Q: What surface of the target does the binder cover?

A: The target is a PqqD family protein from Leifsonia shinshuensis. The site spans a strand, the loop after it and neighbouring helices, mixing greasy side chains with polar and acidic ones. Nothing here has been made or assayed, so all structures and binding outcomes are computed.

Q: These are the sequences, each numbered sequentially from its first residue.

Target: MVHRHARAVVSVETAAGRWAVADVTDFRQFVLTGTSGALWRSFDGHAPDGELVDRLLAAYPGHPASARAECRALIDELVTLRLLEPTHRPEQEQADDAGNGAAR

Starting nanobody: EVQLVESGGGLVQPGGSLRLSCTTSTSLSSFNRVGWYRQAPGKQRELVASISYFGVIYYADSMKGRFTISRDNARNTVFLEMNNLTTEDTAVYYCNAYKRSGDGSGTTYWGQGTQVTVSS

Computed backbone of the complex, before any changes:
């Protein structure tokens, strides 16, 4: 799965690994720190989630066995909060949308 | 048994600052989310700020960037730093923690509350 920052969300890094994040449509405000802050920049719509998690965990070789599952749960939390969204374009969905939707 | 103990409330003049603390009897990392609620006289209890296990922090709109939540896992303590206080911030402030059970349900824990009074 590949994710990007949700379209309605703006963010600014206020310190290393700390992000101020806001949804500009409903005024929800968040701060991402810890694991969420460490990963936030990496969600660029290109890198698979598994690759991002692998890189994070490689930087912490003493991490617990549960760390990968915890990172997955974090990504799911950010999606549930609508701070992340999956990329629009698995190849099949893109083709279907382009054929059905004018100008897509 | 899970216990949450708040401290740091008191009387302060408008424009002043306070720092609230909440110490948990179990490891702070055992909770999915911890945070602060407040209840003013005659009003419903409202969320002020919370922080998840993964470091996702939420602030209620009414805080206007004046409050900061943080945690110290080594001391099992959650903090709320409150700045530029107004009389509208007068309330009992409650520490809150949420822990998900293995069966998908969750348990919510509350502290006893600490009074914050902003008065000239």
């Amino acid at each position: 799965m590949v994710h990007r920052h949700a379209r309605a969300v703006v963010s600014v890094e206020t310190a290393a690994g700390r992000w101020a994040v806001a949804d500009v449509t409903d005024f929800r405000q968040f701060v991402l720190t810890g694991t969420s802050g460490a990963l936030w920049r990496s969600f660029d719509g290109h890198a698979p989630d598994g690759e991002l998690v692998d890189r994070l965990l490689a930087a912490y070789p003493g991490h617990p066995a549960s760390a990968r599952a915890e990172c997955r749960a974090l990504i799911d939390e950010l999606v549930t909060l609508r701070l992340l969204e999956p990329t629009h374009r698995p190849e099949q969905e893109q083709a279907d949308d382009a054929g059905n939707g004018a100008a897509r | 048994e899970v216990q949450l103990v708040e401290s740091g409330g008191g009387l302060v003049q408008p424009g002043g600052s306070l720092r609230l603390s909440c110490t948990t009897s179990t490891s702070l990392s055992s909770f999915n989310r911890v945070g602060w609620y407040r209840q003013a006289p005659g009003k419903q209890r409202e969320l002020v700020a919370s922080i998840s296990y993964f470091g996702v922090i939420y602030y209620a709109d009414s805080m206007k960037g004046r409050f900061t939540i943080s945690r110290d896992n080594a001391r099992n303590t959650v903090f709320l730093e409150m700045n530029n206080l107004t009389t509208e911030d007068t309330a009992v402030y409650y520490c809150n923690a949420y822990k998900r059970s293995g069966d998908g349900s969750g348990t919510t824990y509350w502290g006893q509350g600490t009074q914050v009074t902003v008065s000239s």

Every mutation is in the binder, and each mutant is compared with the parent, the best design so far. Does Ile57Thr+Tyr58Gln, in CDR2, reduce affinity?

A: The starting binder has no reliable pose, so neither old residue has known contacts. Yes, predicted affinity falls. The mutant's pose is uncertain too. Both mutations give up hydrophobic surface, but their effects can't be separated here.

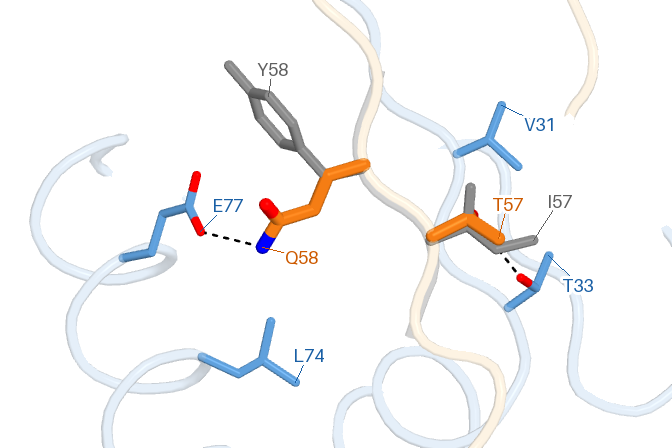
Ile57Thr+Tyr58Gln near target Val31, Thr33, Leu74 and Glu77, with the old binder overlaid on the new pose, old side chains gray, new ones orange and target residues blue. Here and below, any dashes link polar atoms that lie close in one sampled model; the text goes by what most predictions agree on, which may be fewer bonds.

Q: Does Ser52Asp, also in CDR2, leave binding unchanged?

A: The serine has no established partner. No, modelled binding goes down. The pose stays unresolved, though an added negative charge may suit this acidic site poorly.

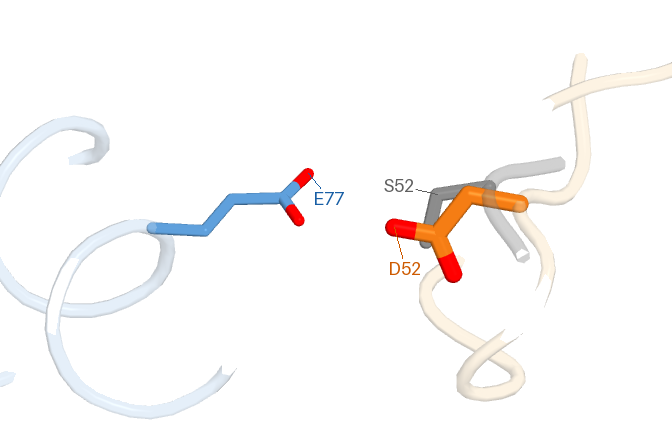
Ser52Asp with target Glu77.

Q: Is Val56Tyr, further along that loop, an improvement or a regression?

A: What the valine touches is unclear. The prediction is a regression. The tyrosine can't be placed reliably either, but its ring may need more room than this position offers.

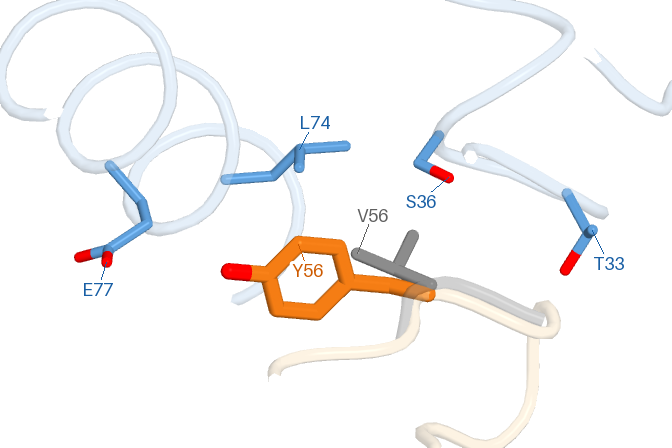
Val56Tyr near target Thr33, Ser36, Leu74 and Glu77, with the old binder overlaid on the new pose.

Q: What would you expect Tyr53Trp, in CDR2, to do to binding?

A: The tyrosine's contacts are unknown. I would expect weaker binding. No dependable pose emerges, so it is only a guess that the larger ring hinders the loop's approach.

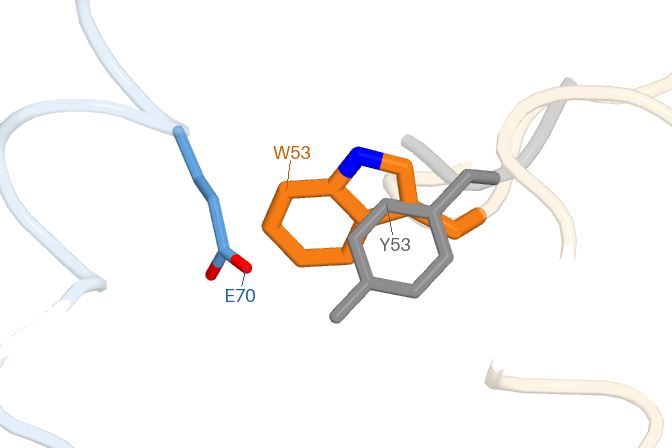
Tyr53Trp with target Glu70.

Q: Does Arg33Asn+Val56Ala favour or disfavour binding?

A: Neither the CDR1 arginine nor the valine has a defined partner. The pair is predicted to disfavour binding. It removes a positive charge and trims a hydrophobic side chain, and with the pose unsettled, either could be responsible.

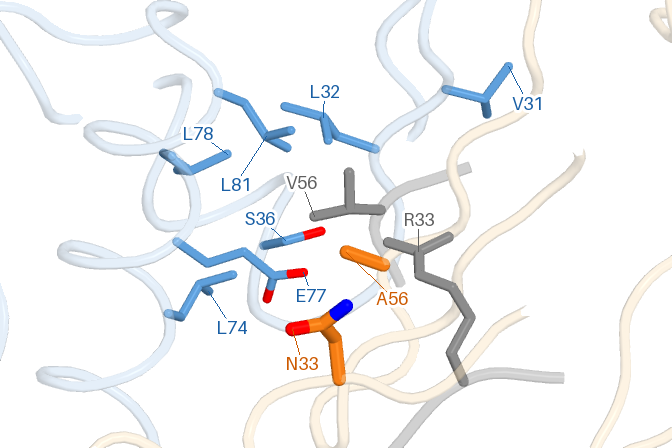
Arg33Asn+Val56Ala with target residues including Leu32, Ser36 and Glu77.

Q: Does Ser52Ile+Gly55Arg gain affinity?

A: Both small CDR2 residues lack assignable contacts. No, computed affinity drops. The mutant has no trustworthy pose, though two large side chains could crowd the loop or restrict how it bends.

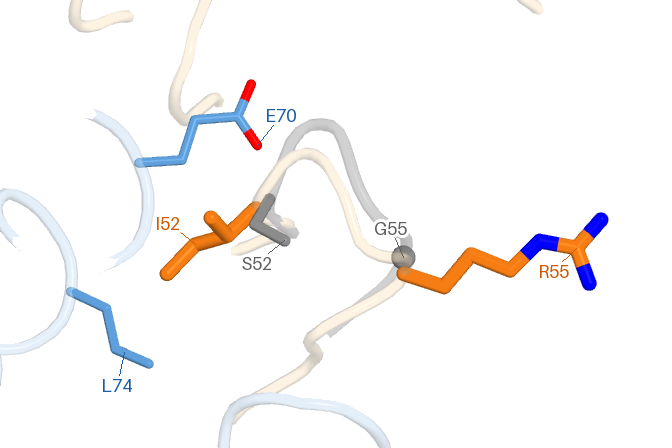
Ser52Ile+Gly55Arg near target Glu70 and Leu74, with the old binder overlaid on the new pose.

Q: Does Ser52Ala+Val56Leu reduce affinity?

A: Again, the old residues' partners are uncertain. Yes, affinity seems to decrease in the model. Alanine lacks serine's hydroxyl, and leucine is longer than valine and branches further out. There are no reliable contacts to show which matters.

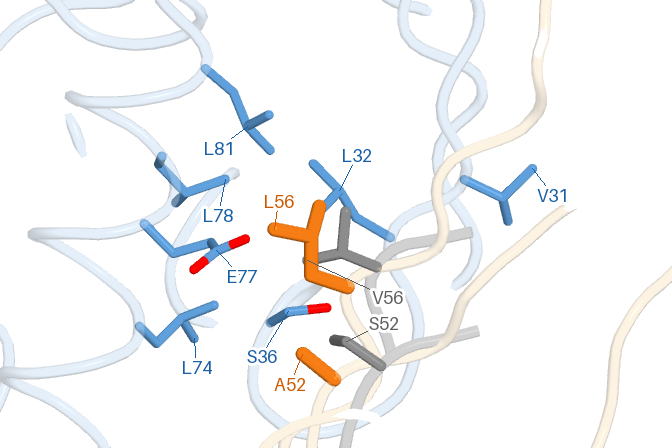
Ser52Ala+Val56Leu with target residues including Leu32, Leu74 and Glu77.

Q: Does Tyr58Leu leave binding unchanged?

A: The tyrosine has no firm placement on the target. Yes, predicted binding is about the same, and the parent stays. Leucine may preserve enough hydrophobic character, but a tie between two uncertain poses says little.

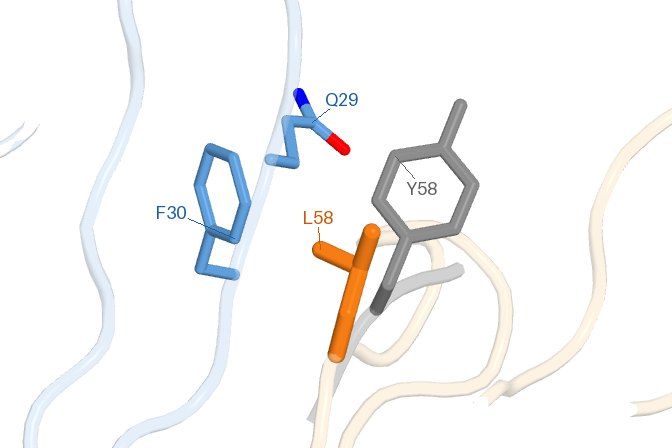
Tyr58Leu with target Gln29 and Phe30.

Q: Is Val56Arg an improvement or a regression?

A: The valine's surroundings remain undefined. It is a predicted regression, again without a settled pose. A positive charge might seem suited to an acidic site, but arginine's length may be a poor fit here, as with tyrosine.

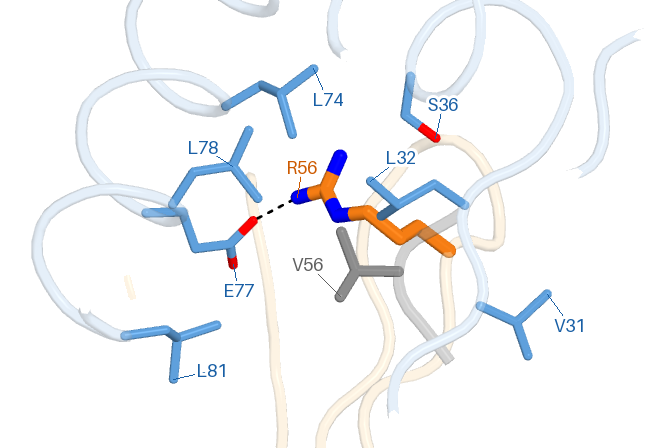
Val56Arg with target residues including Leu32, Ser36 and Glu77.

Q: What would you expect from Gly55Ile?

A: No contacts can be assigned to the glycine. The mutation is expected to weaken binding. The pose is still doubtful, but glycine allows backbone angles that isoleucine resists, and the CDR2 turn may need them.

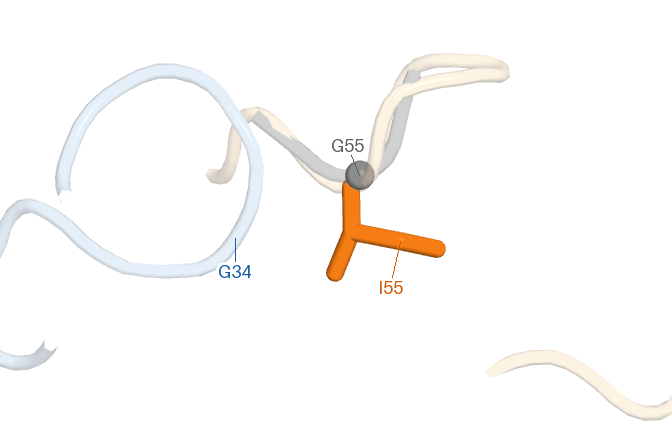
Gly55Ile near target Gly34, with the old binder overlaid on the new pose.

Q: Does Phe54Leu, in the same turn, favour or disfavour binding?

A: The phenylalanine's partners are unresolved. It does neither in the prediction, so the parent is retained. Both side chains are hydrophobic, which may explain the tie, although neither design docks convincingly.

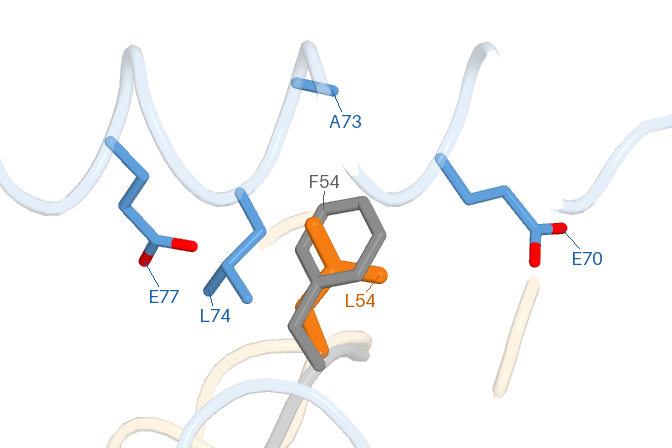
Phe54Leu with target Glu70, Ala73, Leu74 and Glu77.

Q: Does Val56Ala on its own gain affinity?

A: The valine is still unplaced. No, modelled affinity falls, and the pose remains uncertain. Since both smaller and larger replacements have fared worse, this position may prefer roughly valine's size and shape.

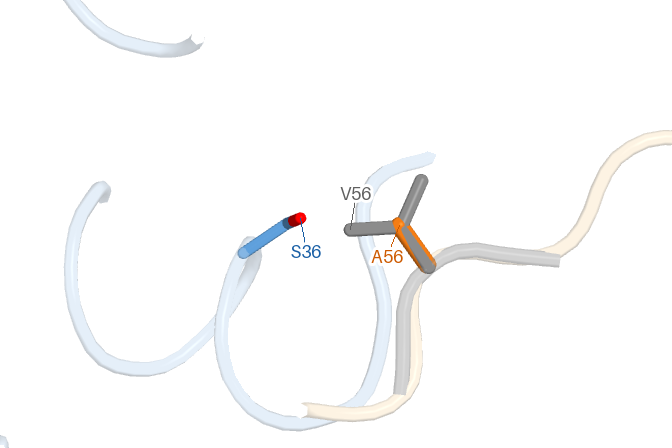
Val56Ala near target Ser36, with the old binder overlaid on the new pose.

Q: Does Tyr53Gln reduce affinity?

A: The tyrosine has no known partner. No, predicted affinity rises greatly, and this mutant becomes the parent. The binder now has a credible pose, yet its Gln53 makes no consistent contact with the target, so direct contacts don't explain the gain. Perhaps removing a bulky ring lets CDR2 settle, which would also fit the loss with tryptophan.

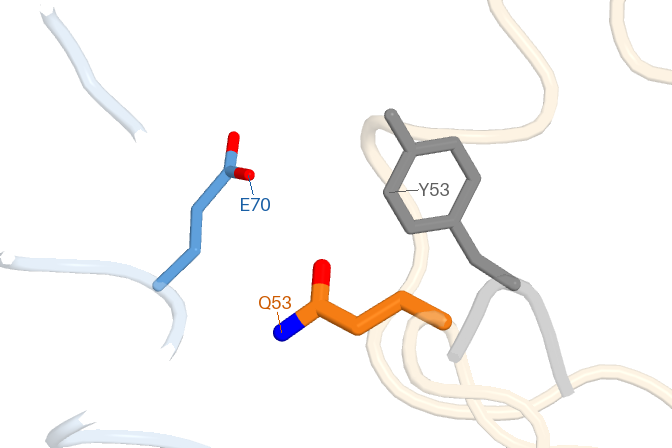
Tyr53Gln with target Glu70.

Q: Does Val56Thr leave binding unchanged?

A: In the new parent, the valine rests against target Leu32 and Glu77. No, computed binding goes up, and Thr56 is carried forward. Threonine keeps the contact with target Leu32 and forms hydrogen bonds to target Ser36 and Glu77. It has nearly valine's shape, with a hydroxyl replacing one methyl, so it probably fills the same space while satisfying polar neighbours. Alanine, leucine, tyrosine and arginine all lack that shape.

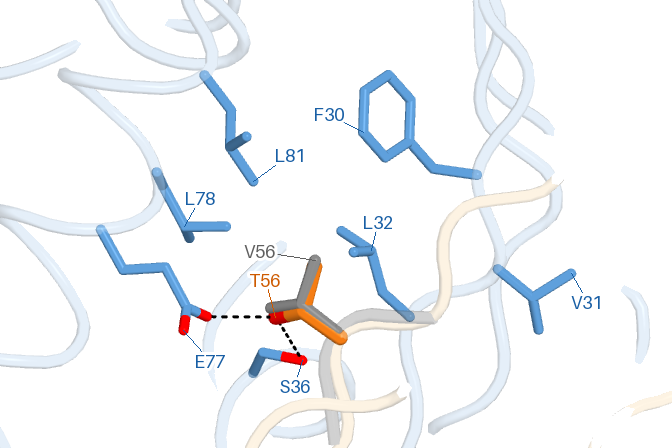
Val56Thr with target residues including Leu32, Ser36 and Glu77.

Q: Is Arg33Asn+Phe54Glu an improvement or a regression?

A: Binder Arg33 forms a salt bridge with target Glu77. Binder Phe54 lies against target Glu70, Ala73, Leu74 and Glu77, while its backbone hydrogen-bonds to target Thr35 and Ser36. The prediction is a large regression, and the pose becomes unreliable. Glutamate would put a negative charge between two target acids and give up hydrophobic packing, while asparagine cannot make the salt bridge. This mutant doesn't apportion the loss between them.

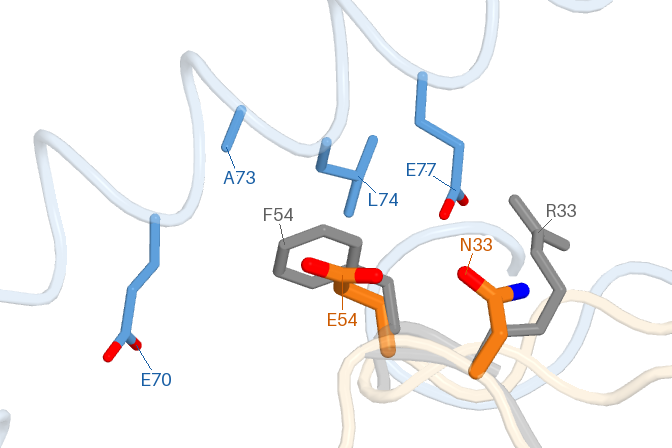
Arg33Asn+Phe54Glu overlaid on the parent's pose, with target Glu70, Ala73, Leu74 and Glu77.

Q: What would you expect Gly55Ser+Thr56Tyr to do?

A: The glycine's backbone hydrogen-bonds to target Thr33, and binder Thr56 touches target Leu32 and bonds to Ser36 and Glu77. I would expect much weaker binding. The model no longer finds a dependable pose. Serine may strain the turn, and tyrosine probably overfills the space threonine occupied. Both ideas agree with earlier mutants at these positions, but neither is isolated here.

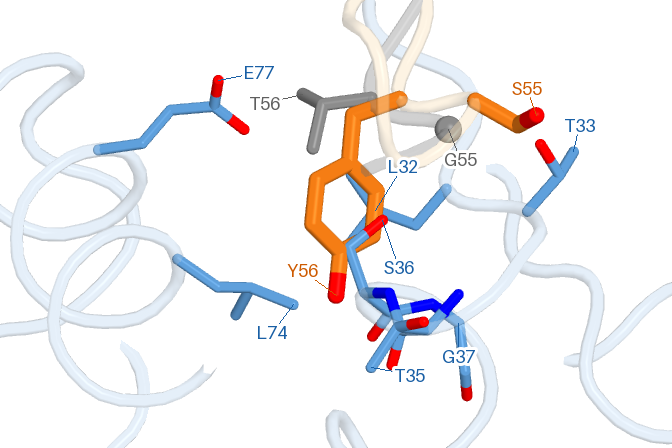
Gly55Ser+Thr56Tyr overlaid on the parent's pose, with target residues including Leu32, Thr33, Ser36 and Glu77.

Q: Does Ser29Phe+Thr56Val favour or disfavour binding?

A: Binder Ser29, in CDR1, has no regular contact with the target, whereas Thr56 has the packing and hydrogen bonds just described. The pair strongly disfavours predicted binding. Binder Phe29 finds no lasting partner, and Val56 leans on target Leu32 and Glu77 without threonine's hydrogen bonds. The backbone bond between binder Tyr59 and target Gln29 also disappears. Undoing Val56Thr probably explains part of the loss, and the phenylalanine's share is unclear.

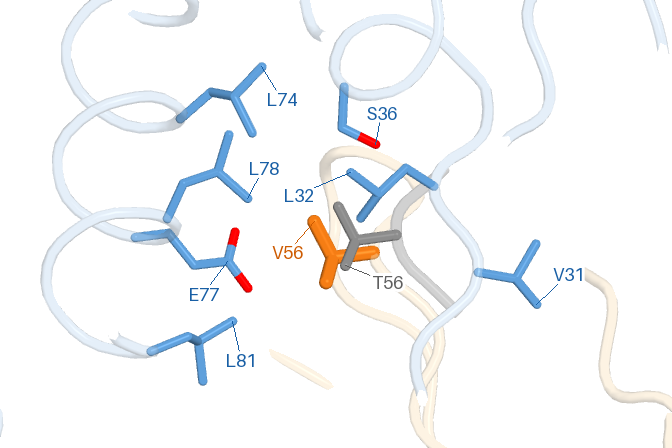
Thr56Val with target residues including Leu32, Ser36 and Glu77.

Q: Does Arg33Lys+Thr108Asp gain affinity?

A: Binder Arg33 has its salt bridge to target Glu77, and binder Thr108, in CDR3, makes no persistent contact. Yes, predicted affinity improves, and both mutations are kept. Neither Lys33 nor Asp108 touches the target consistently, so the gain comes despite losing the salt bridge. The contacts don't explain it, and neither mutation can be credited alone.

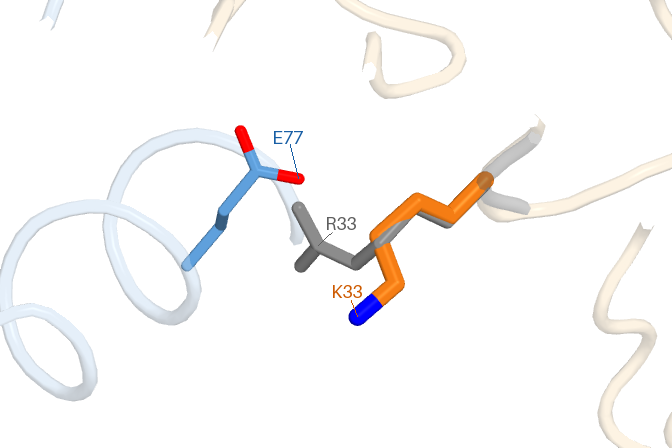
Arg33Lys with target Glu77.

Q: Which design is best overall?

A: It is Arg33Lys+Tyr53Gln+Val56Thr+Thr108Asp, which has a confidently modelled interface and is predicted to bind far better than the starting nanobody.

Final sequence: EVQLVESGGGLVQPGGSLRLSCTTSTSLSSFNKVGWYRQAPGKQRELVASISQFGTIYYADSMKGRFTISRDNARNTVFLEMNNLTTEDTAVYYCNAYKRSGDGSGTDYWGQGTQVTVSS

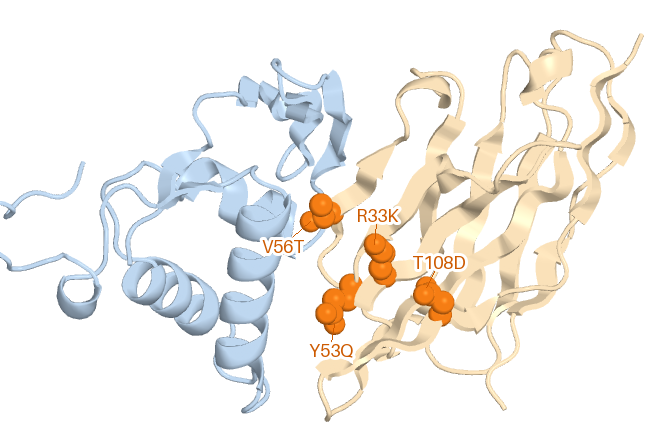
The whole final complex, with the target pale blue, the binder pale orange and side chains that differ from the start as orange spheres.

Q: What does this target want from a binder?

A: The predictions favour an interface carried by CDR2, lying along the target's strand and reaching its helices. Backbone hydrogen bonds join binder Tyr59 to target Gln29, Ile57 to Val31, Gly55 to Thr33, and Phe54 to Thr35 and Ser36. Binder Ile57 also packs against target Val31, and binder Tyr58 against target Arg28 and Phe30.

For side chains, they favour a hydrophobic residue at binder position 54, where phenylalanine covers target Glu70, Ala73, Leu74 and Glu77. Leucine performs similarly at 54 and 58, but only in designs with uncertain poses. Position 56 does best with threonine, which meets both greasy and polar target neighbours. The small Ser52 also hydrogen-bonds to target Glu77, whereas a steady salt bridge from binder position 33 appears dispensable. Glycine is preferred at 55, and glutamine at 53.

The predictions argue against large aromatic rings at binder position 53, side chains at 55, and residues larger or smaller than threonine and valine at 56. They also discourage an acid at 52 and, on the less direct evidence of a double mutant, at 54, where it would face the target's glutamates.